Researcher: The target is a YlxP-like protein from Nitrospirota, possibly just one domain of it: MSERGAMLGLCTVELFLPNGHSLKEKRQILHSLKDRLRKLNVSVAEVGDQDLWQKALLGIACVSNERAHVTSVLDQALNVIRGVPTLEVLQSRIELL

The starting binder is an 83-residue minibinder: DERRMKVSNEDLAEFMEEILENILKHFDGMTREEMERLAEAFREIMKILLEAAGSIDEEEFEEIVEEYYYYLYRVARRIIRRR

Predicted complex (target, then binder):
Amino acid sequence: MSERGAMLGLCTVELFLPNGHSLKEKRQILHSLKDRLRKLNVSVAEVGDQDLWQKALLGIACVSNERAHVTSVLDQALNVIRGVPTLEVLQSRIELL
Amino acid sequence: DERRMKVSNEDLAEFMEEILENILKHFDGMTREEMERLAEAFREIMKILLEAAGSIDEEEFEEIVEEYYYYLYRVARRIIRRR
């Protein structure tokens, strides 16, 4: 809520993998995606649905001293995700903390 | 519901530690008020993630919050003292 201090943003993303055949395949796709996302200077992890072949829940966090920058980075992260042909975004939320 | 049991404590802890390290790298010399606000944000993050995973048991949530909250505070104090 601080407008001048550290701003923390959290994006939760529910993903669908329509052509998923195994947890190993999902893990490989997500590993590559997480590496790309980390280049945006965000924290990222799979935080739910780890046992499902065709679903994943990602948490993505960004820290900045500007609220607009946090929103911009998390929007960029979503654009990266939407560019992965093996994934579909079912739902996403951005929360500023 | 079998999905709600699948939030991994290890994955959640790693995620929260990475966030904390990133904050500490960028914001040297945080005030006590900023640290208190950060602690509240961490609690809110855990709540959001457990709700999104469809896995909220009030008693289990409080245990997870206390365990990770205490641990993350100890890590933060060590990082601040070393710098």

Where does it sit?

Modeller: Its first two helices lie across the target's strands, on a largely nonpolar surface that includes L8, L10, A45, V47, L57, A61, V63 and L97, bordered by polar residues such as K34, S43 and E46. Nothing here is measured in a lab: the structures are computed, and each effect is judged from the predicted interface.

Researcher: What does F15W do, in the binder's first helix?

Modeller: It comes out far behind in the prediction. Binder F15 lies against the target's L10, S43 to A45 and G59 to A61, whereas the tryptophan version has no reliable placement. Those mostly small residues seem to form a shallow seat that fits a phenyl ring but not the larger indole.

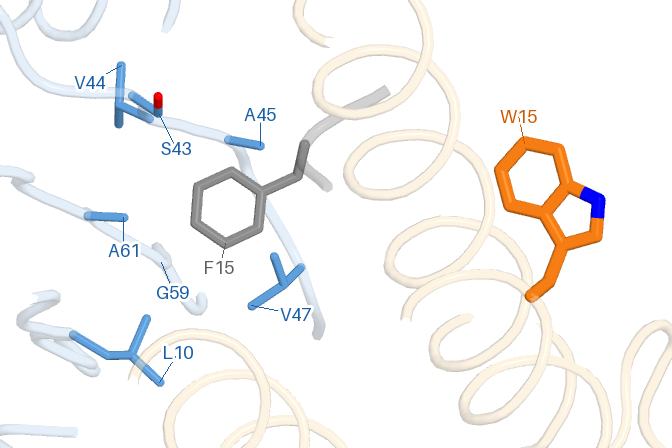
F15W laid onto the earlier pose, with the old side chain gray, the new one orange and target residues, including L10, A45 and A61, blue. The close-ups each come from a single predicted structure, whose polar contacts are dashed; only those that persist from model to model count as bonds in the text.

Researcher: And L49G, in the second helix?

Modeller: That design falls far behind. The leucine rests on the target's L10 and V47, and with glycine the docking becomes uncertain. Glycine removes that nonpolar contact and may also loosen the helix.

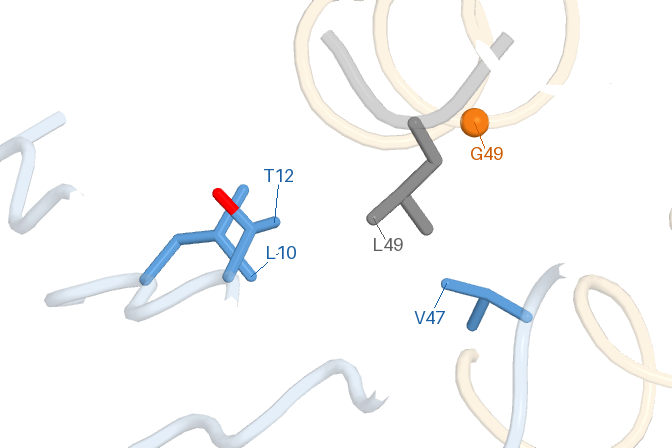
L49G beside target L10, T12 and V47.

Researcher: What about R3Y/F15R/I45L?

Modeller: The prediction puts it far behind, without a dependable pose. Binder R3 has no stable contact to lose, while I45 covers the target's L8, L10 and L97. Burying a charge in place of F15 is the likeliest problem, though the substitutions aren't separated.

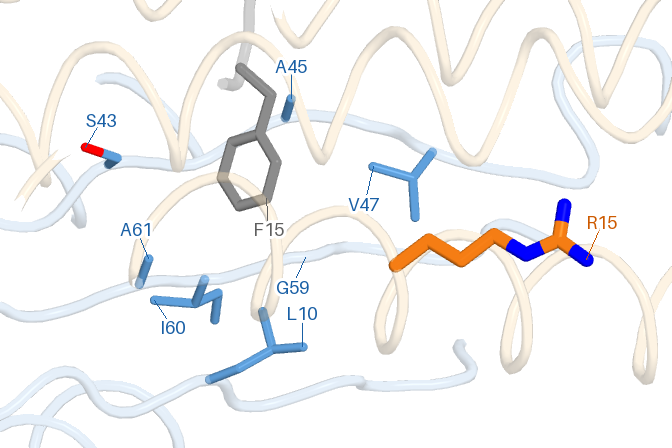
F15R laid onto the earlier pose, near target L10, A45 and A61.

Researcher: How does D11R/E18D/R37Y fare?

Modeller: Far behind, with no convincing complex. Binder D11 only grazes the target's E46 and Q50, E18 its R38, S43 and V44, and R37 its N-terminal end. Such light contacts don't explain so large a loss.

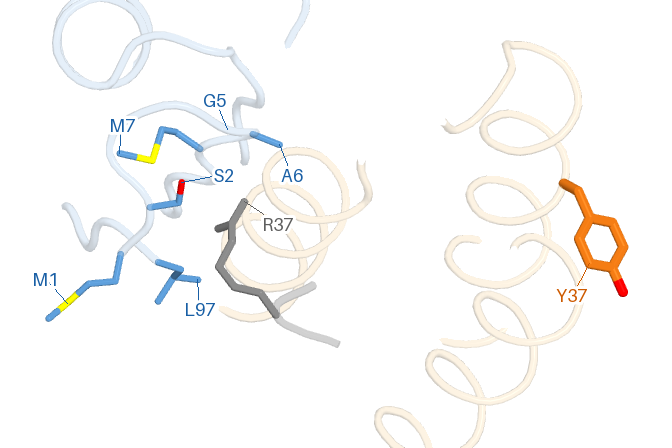
R37Y laid onto the earlier pose, near target G5, A6 and L97.

Researcher: And F15M/A41I/L49A?

Modeller: This one ends up far behind and cannot be placed with confidence. It trades binder F15's flat ring for a flexible chain, shortens L49, and enlarges A41 beside the target's L8 and L97. Any of these could spoil the fit.

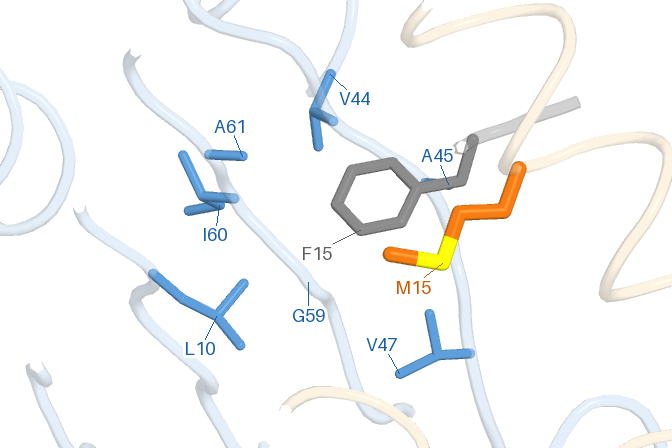
F15M among target L10, A45, V47 and A61.

Researcher: What does A41S do alone?

Modeller: It comes out about level. The alanine just brushes the target's L8 and L97, and serine adds a hydrogen bond to the L97 backbone. That bond may only repay the cost of taking a hydroxyl out of water. The starting design remains the parent sequence.

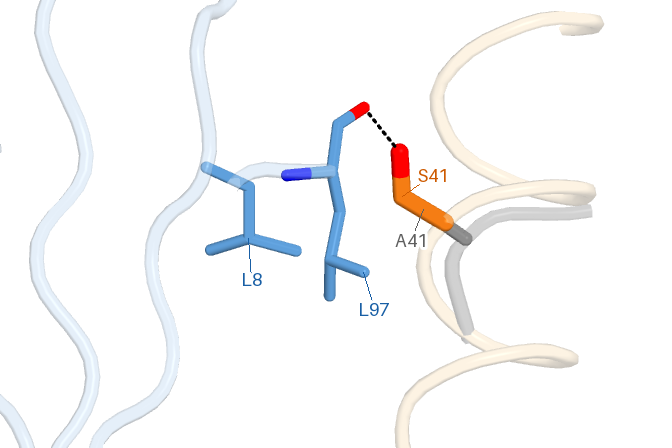
A41S beside target L8 and L97.

Researcher: How about K6I/S8T/R37Q?

Modeller: It lands behind. Binder position 6 loses a faint contact with the target's Q50, position 8 gains one, and position 37 no longer skims the target's N-terminal end. Two positive charges also go, but the contacts offer no clear cause.

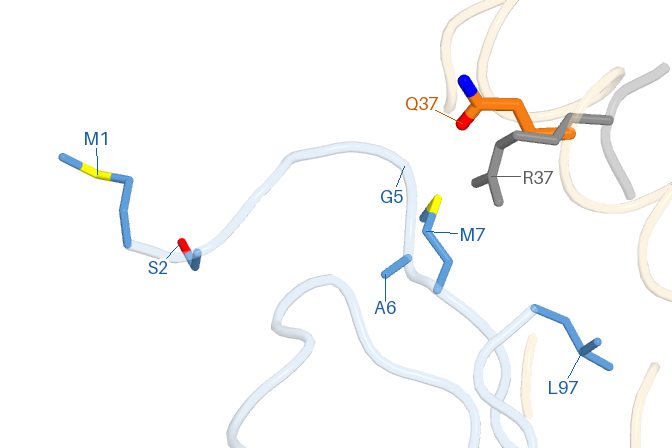
R37Q near target M1, G5 and A6.

Researcher: And D11E/R37F/A53N?

Modeller: It comes out ahead in the prediction and becomes the parent sequence. Binder E11, a carbon longer than aspartate, forms a salt bridge with the target's K34, lies against A45 and E46, and hydrogen-bonds to the E46 backbone, despite that residue's like charge. Binder F37 settles on the target's A6, and N53, in a loop, bonds to the backbone of target V47.

Elsewhere, binder N22 and H26 gain contact with the target's V63 and A6 respectively, while I45 leaves target L10. The new polar bonds plausibly help, but the credit belongs to the set.

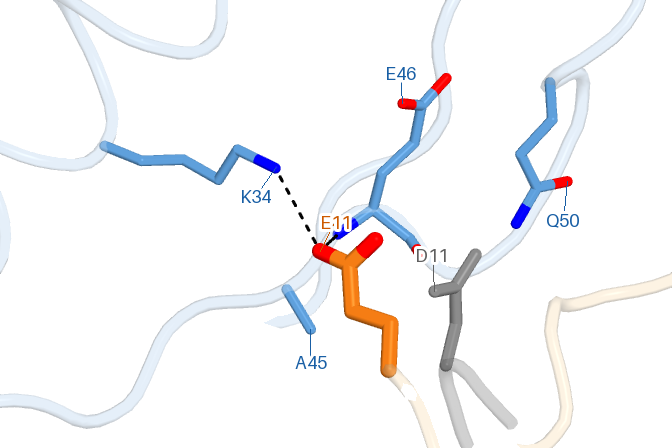
D11E with target K34, A45, E46 and Q50.

Researcher: What happens with A52Y, in the second helix?

Modeller: The design drops far behind. In the parent sequence the alanine sits against the target's T12 and L57, and tyrosine leaves no trustworthy pose. Its long, rigid ring probably doesn't fit there.

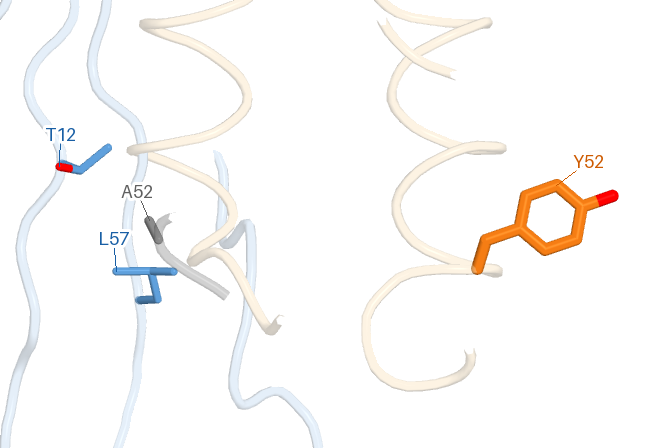
A52Y laid onto the earlier pose, beside target T12 and L57.

Researcher: And I45V?

Modeller: The prediction has it roughly even, and the parent sequence stays. Isoleucine touches the target's L8, while valine touches L10 instead. Both are branched and nonpolar, so one contact apparently makes up for the other.

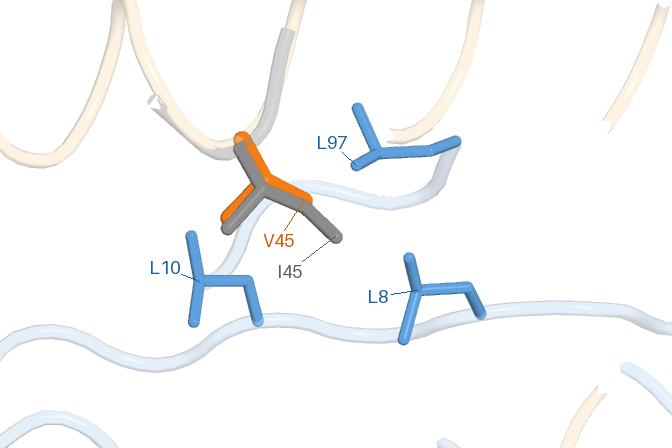
I45V with target L8, L10 and L97.

Researcher: What about L49A on its own?

Modeller: Far behind in the prediction. Without the leucine against the target's L10 and V47, the binder finds no definite position. Alanine favors helices, so this result, together with glycine's, points to the missing nonpolar bulk as the cause.

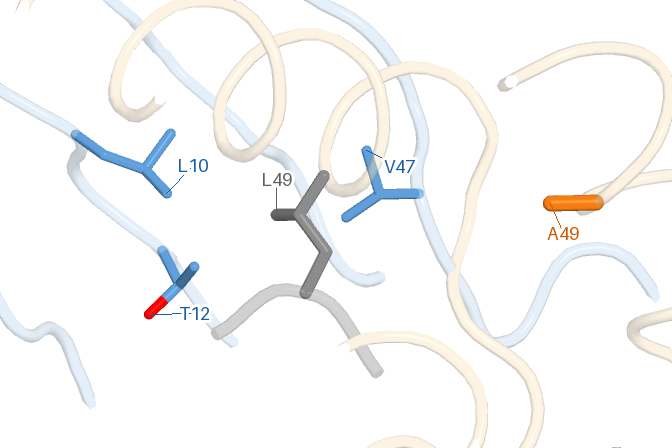
L49A laid onto the earlier pose, near target L10, T12 and V47.

Researcher: How does L24V/H26V/F37R do?

Modeller: It moves ahead and is carried forward as the parent sequence. Binder position 24 makes no lasting target contact either way. At 26, histidine against the target's A6 and S64 gives way to valine against V63, a good nonpolar match. Position 37 returns to arginine and keeps only glancing contacts.

Binder L12, A41 and I45 also pick up the target's V47, L97 and L10 respectively. Closer seating overall may explain the gain, though no substitution is isolated.

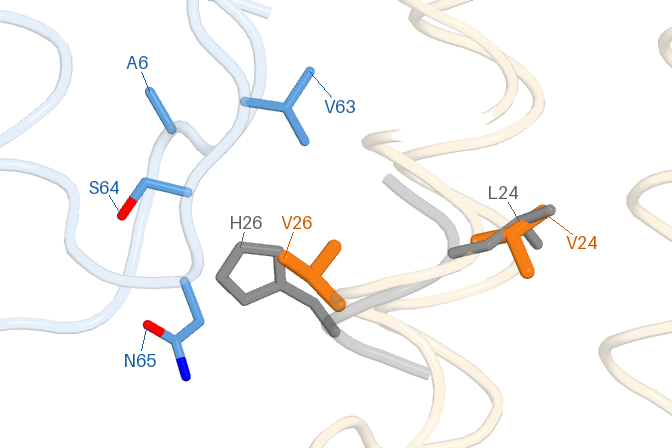
H26V and L24V, with target A6, V63, S64 and N65.

Researcher: And A52L?

Modeller: That comes out ahead, giving a new parent sequence. The alanine at this stage hardly reaches the target's L57, whereas leucine lies against both T12 and L57. Given the tyrosine result, there seems to be room for a medium aliphatic side chain but not a large ring.

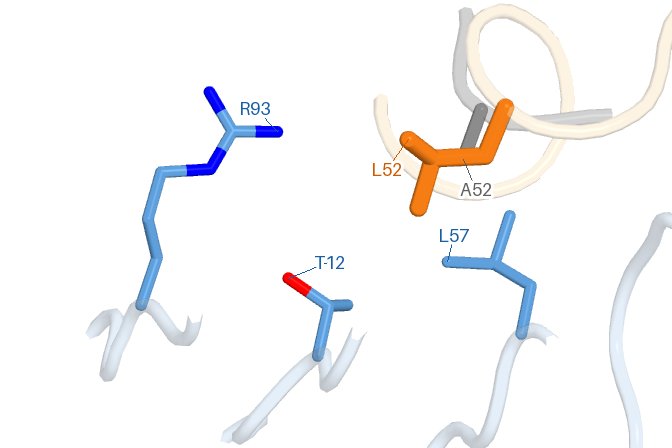
A52L beside target T12, L57 and R93.

Researcher: What does E11D/I19V/I48H do?

Modeller: It slips behind. Binder D11 keeps the salt bridge to the target's K34 but loses the contacts with A45 and E46. Binder V19 has only a loose touch on target A61, and H48 gives up isoleucine's hold on target L10 and E95. Each position fits less closely, so the loss may be shared.

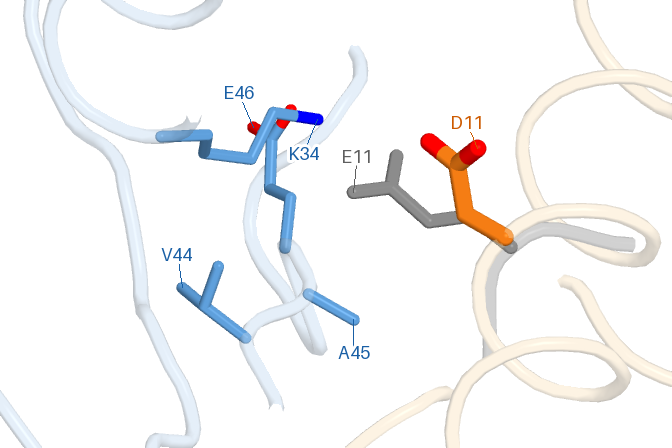
E11D with target K34, V44, A45 and E46.

Researcher: And E44R/I45Y/L52I?

Modeller: The prediction places it behind. Binder R44 still meets the target's L97, and I52 still meets T12 and L57. Binder Y45 spreads over target L8 to L10, E95 and L97, and hydrogen-bonds to the backbone there.

Binder S8 gains target Q50, but I48 loses target L10, and binder E34 loses its salt bridge to target R4. The tyrosine may win its contacts at the expense of others, though it isn't tested alone.

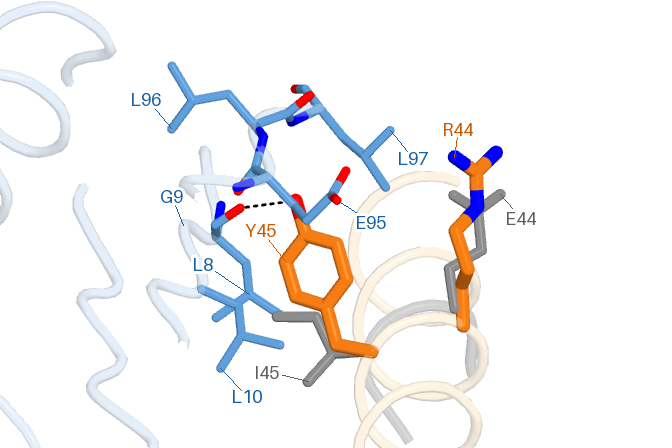
I45Y and E44R, with target L8, L10, E95 and L97.

Researcher: How about E11L/M30Q/L38A?

Modeller: It trails far behind. Leucine at binder position 11 can form neither the bridge to target K34 nor the bond to the E46 backbone. Binder Q30 leaves the target's A6, and A38 scarcely reaches L8, which leucine covers.

Binder N22 replaces E18 in bonding to target S43, and I23 gains target L8, but binder E34's bridge to target R4 goes. Polar and nonpolar losses probably add up.

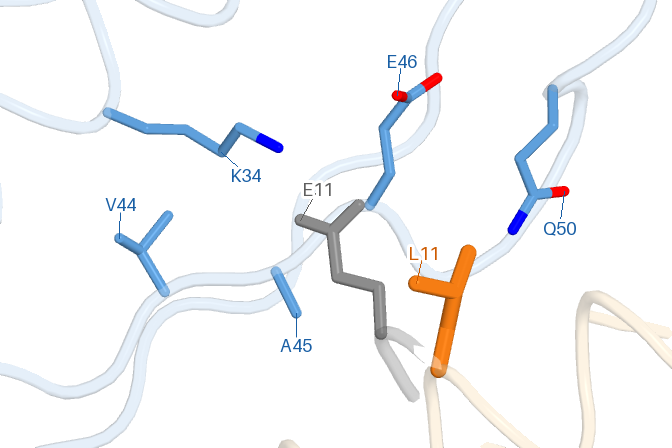
E11L near target K34, A45, E46 and Q50.

Researcher: And E18A/R37Q/L49S?

Modeller: Far behind, with the binding mode unresolved. It removes binder E18's hydrogen bond to the target's S43, changes the lightly engaged R37, and puts a small polar residue where L49 meets target V47. Earlier results at 49 suggest that this last change could be enough.

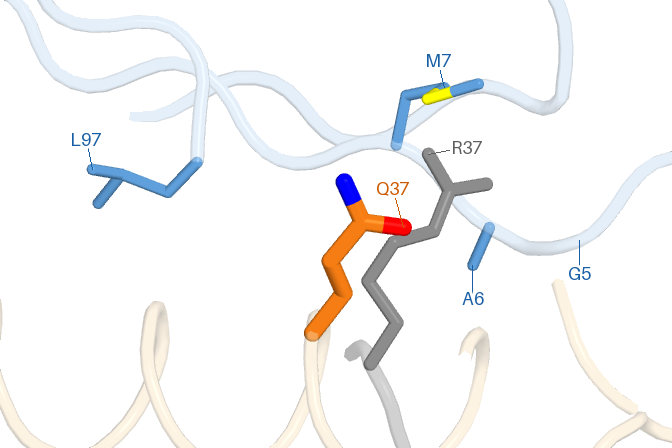
R37Q near target G5, A6, M7 and L97.

Researcher: What about E11N/V26W/L49Y?

Modeller: This design comes out far behind. Binder N11 touches the target's Q50 in place of K34, A45 and E46, and W26 shifts from target V63 to S64. Binder Y49 reaches target L10, T12, V47 and G59, with a hydrogen bond to T12.

Binder E18 rearranges and bridges to target R38, while L12 and N22 lose target V47 and V63. The bulkier residues may disturb the seating, and their contacts evidently don't make up for the losses.

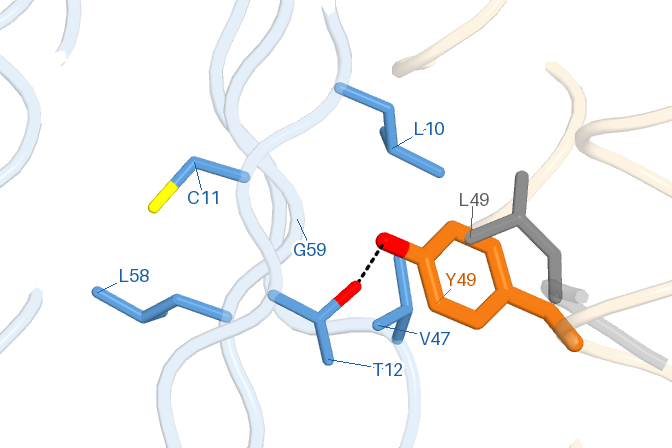
L49Y with target L10, T12, V47 and G59.

Researcher: And E34D/L52E/N53Y?

Modeller: It falls far behind, and the binder shifts on the target. Binder D34 bonds to the backbone of target A6 instead of bridging to R4. Binder E52 leaves target T12 and L57, Y53 loses the bond to target V47, and E11 loses its bridge to target K34. A charge probably suits the patch at 52 poorly, but the other substitutions may contribute.

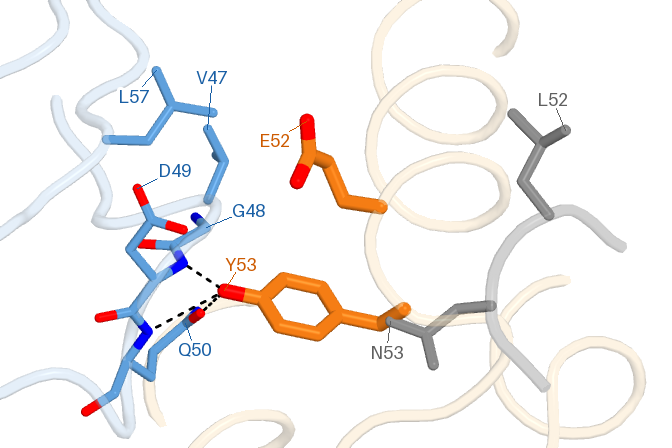
N53Y and L52E, with the old binder laid onto the new pose, near target V47, Q50 and L57.

Researcher: Which design is best overall?

Modeller: The one carrying D11E/L24V/H26V/A52L/A53N, which has a confidently modelled interface and comes out far ahead of the start in the prediction: DERRMKVSNEELAEFMEEILENIVKVFDGMTREEMERLAEAFREIMKILLELNGSIDEEEFEEIVEEYYYYLYRVARRIIRRR

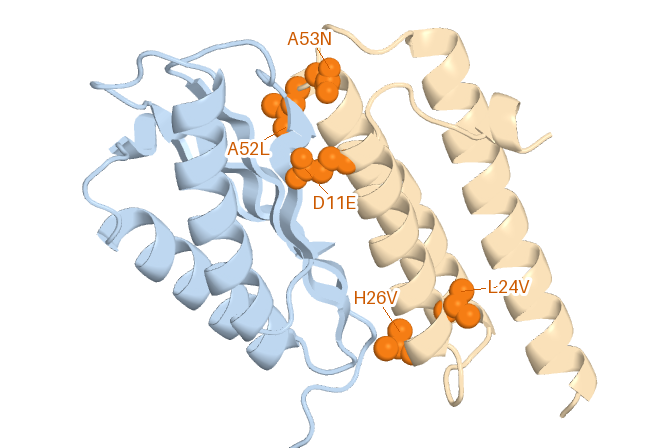
The final complex, with the target pale blue, the binder pale orange and side chains that differ from the start as orange spheres.

Researcher: So what does this target want from a binder?

Modeller: The predictions favor well-fitted nonpolar side chains across its strands. Single substitutions give the clearest evidence: phenylalanine at binder position 15 over the target's A45, G59 and A61, leucine at 49 against V47, and leucine at 52 against T12 and L57. Position 45 takes isoleucine or valine, and 41 takes alanine or serine.

Combined substitutions suggest keeping binder I19, V26, L38 and I48 for further packing, with polar partners around the rim: binder E11 for target K34 and the E46 backbone, E18 for target S43, binder E34 for target R4, and N53 for the target's V47 backbone.

The predictions disfavor tryptophan at 15, tyrosine at 52 and shrinking 49. Less certainly, they count against charges at 15 or 52 and against large rings that gain contacts while established ones are lost.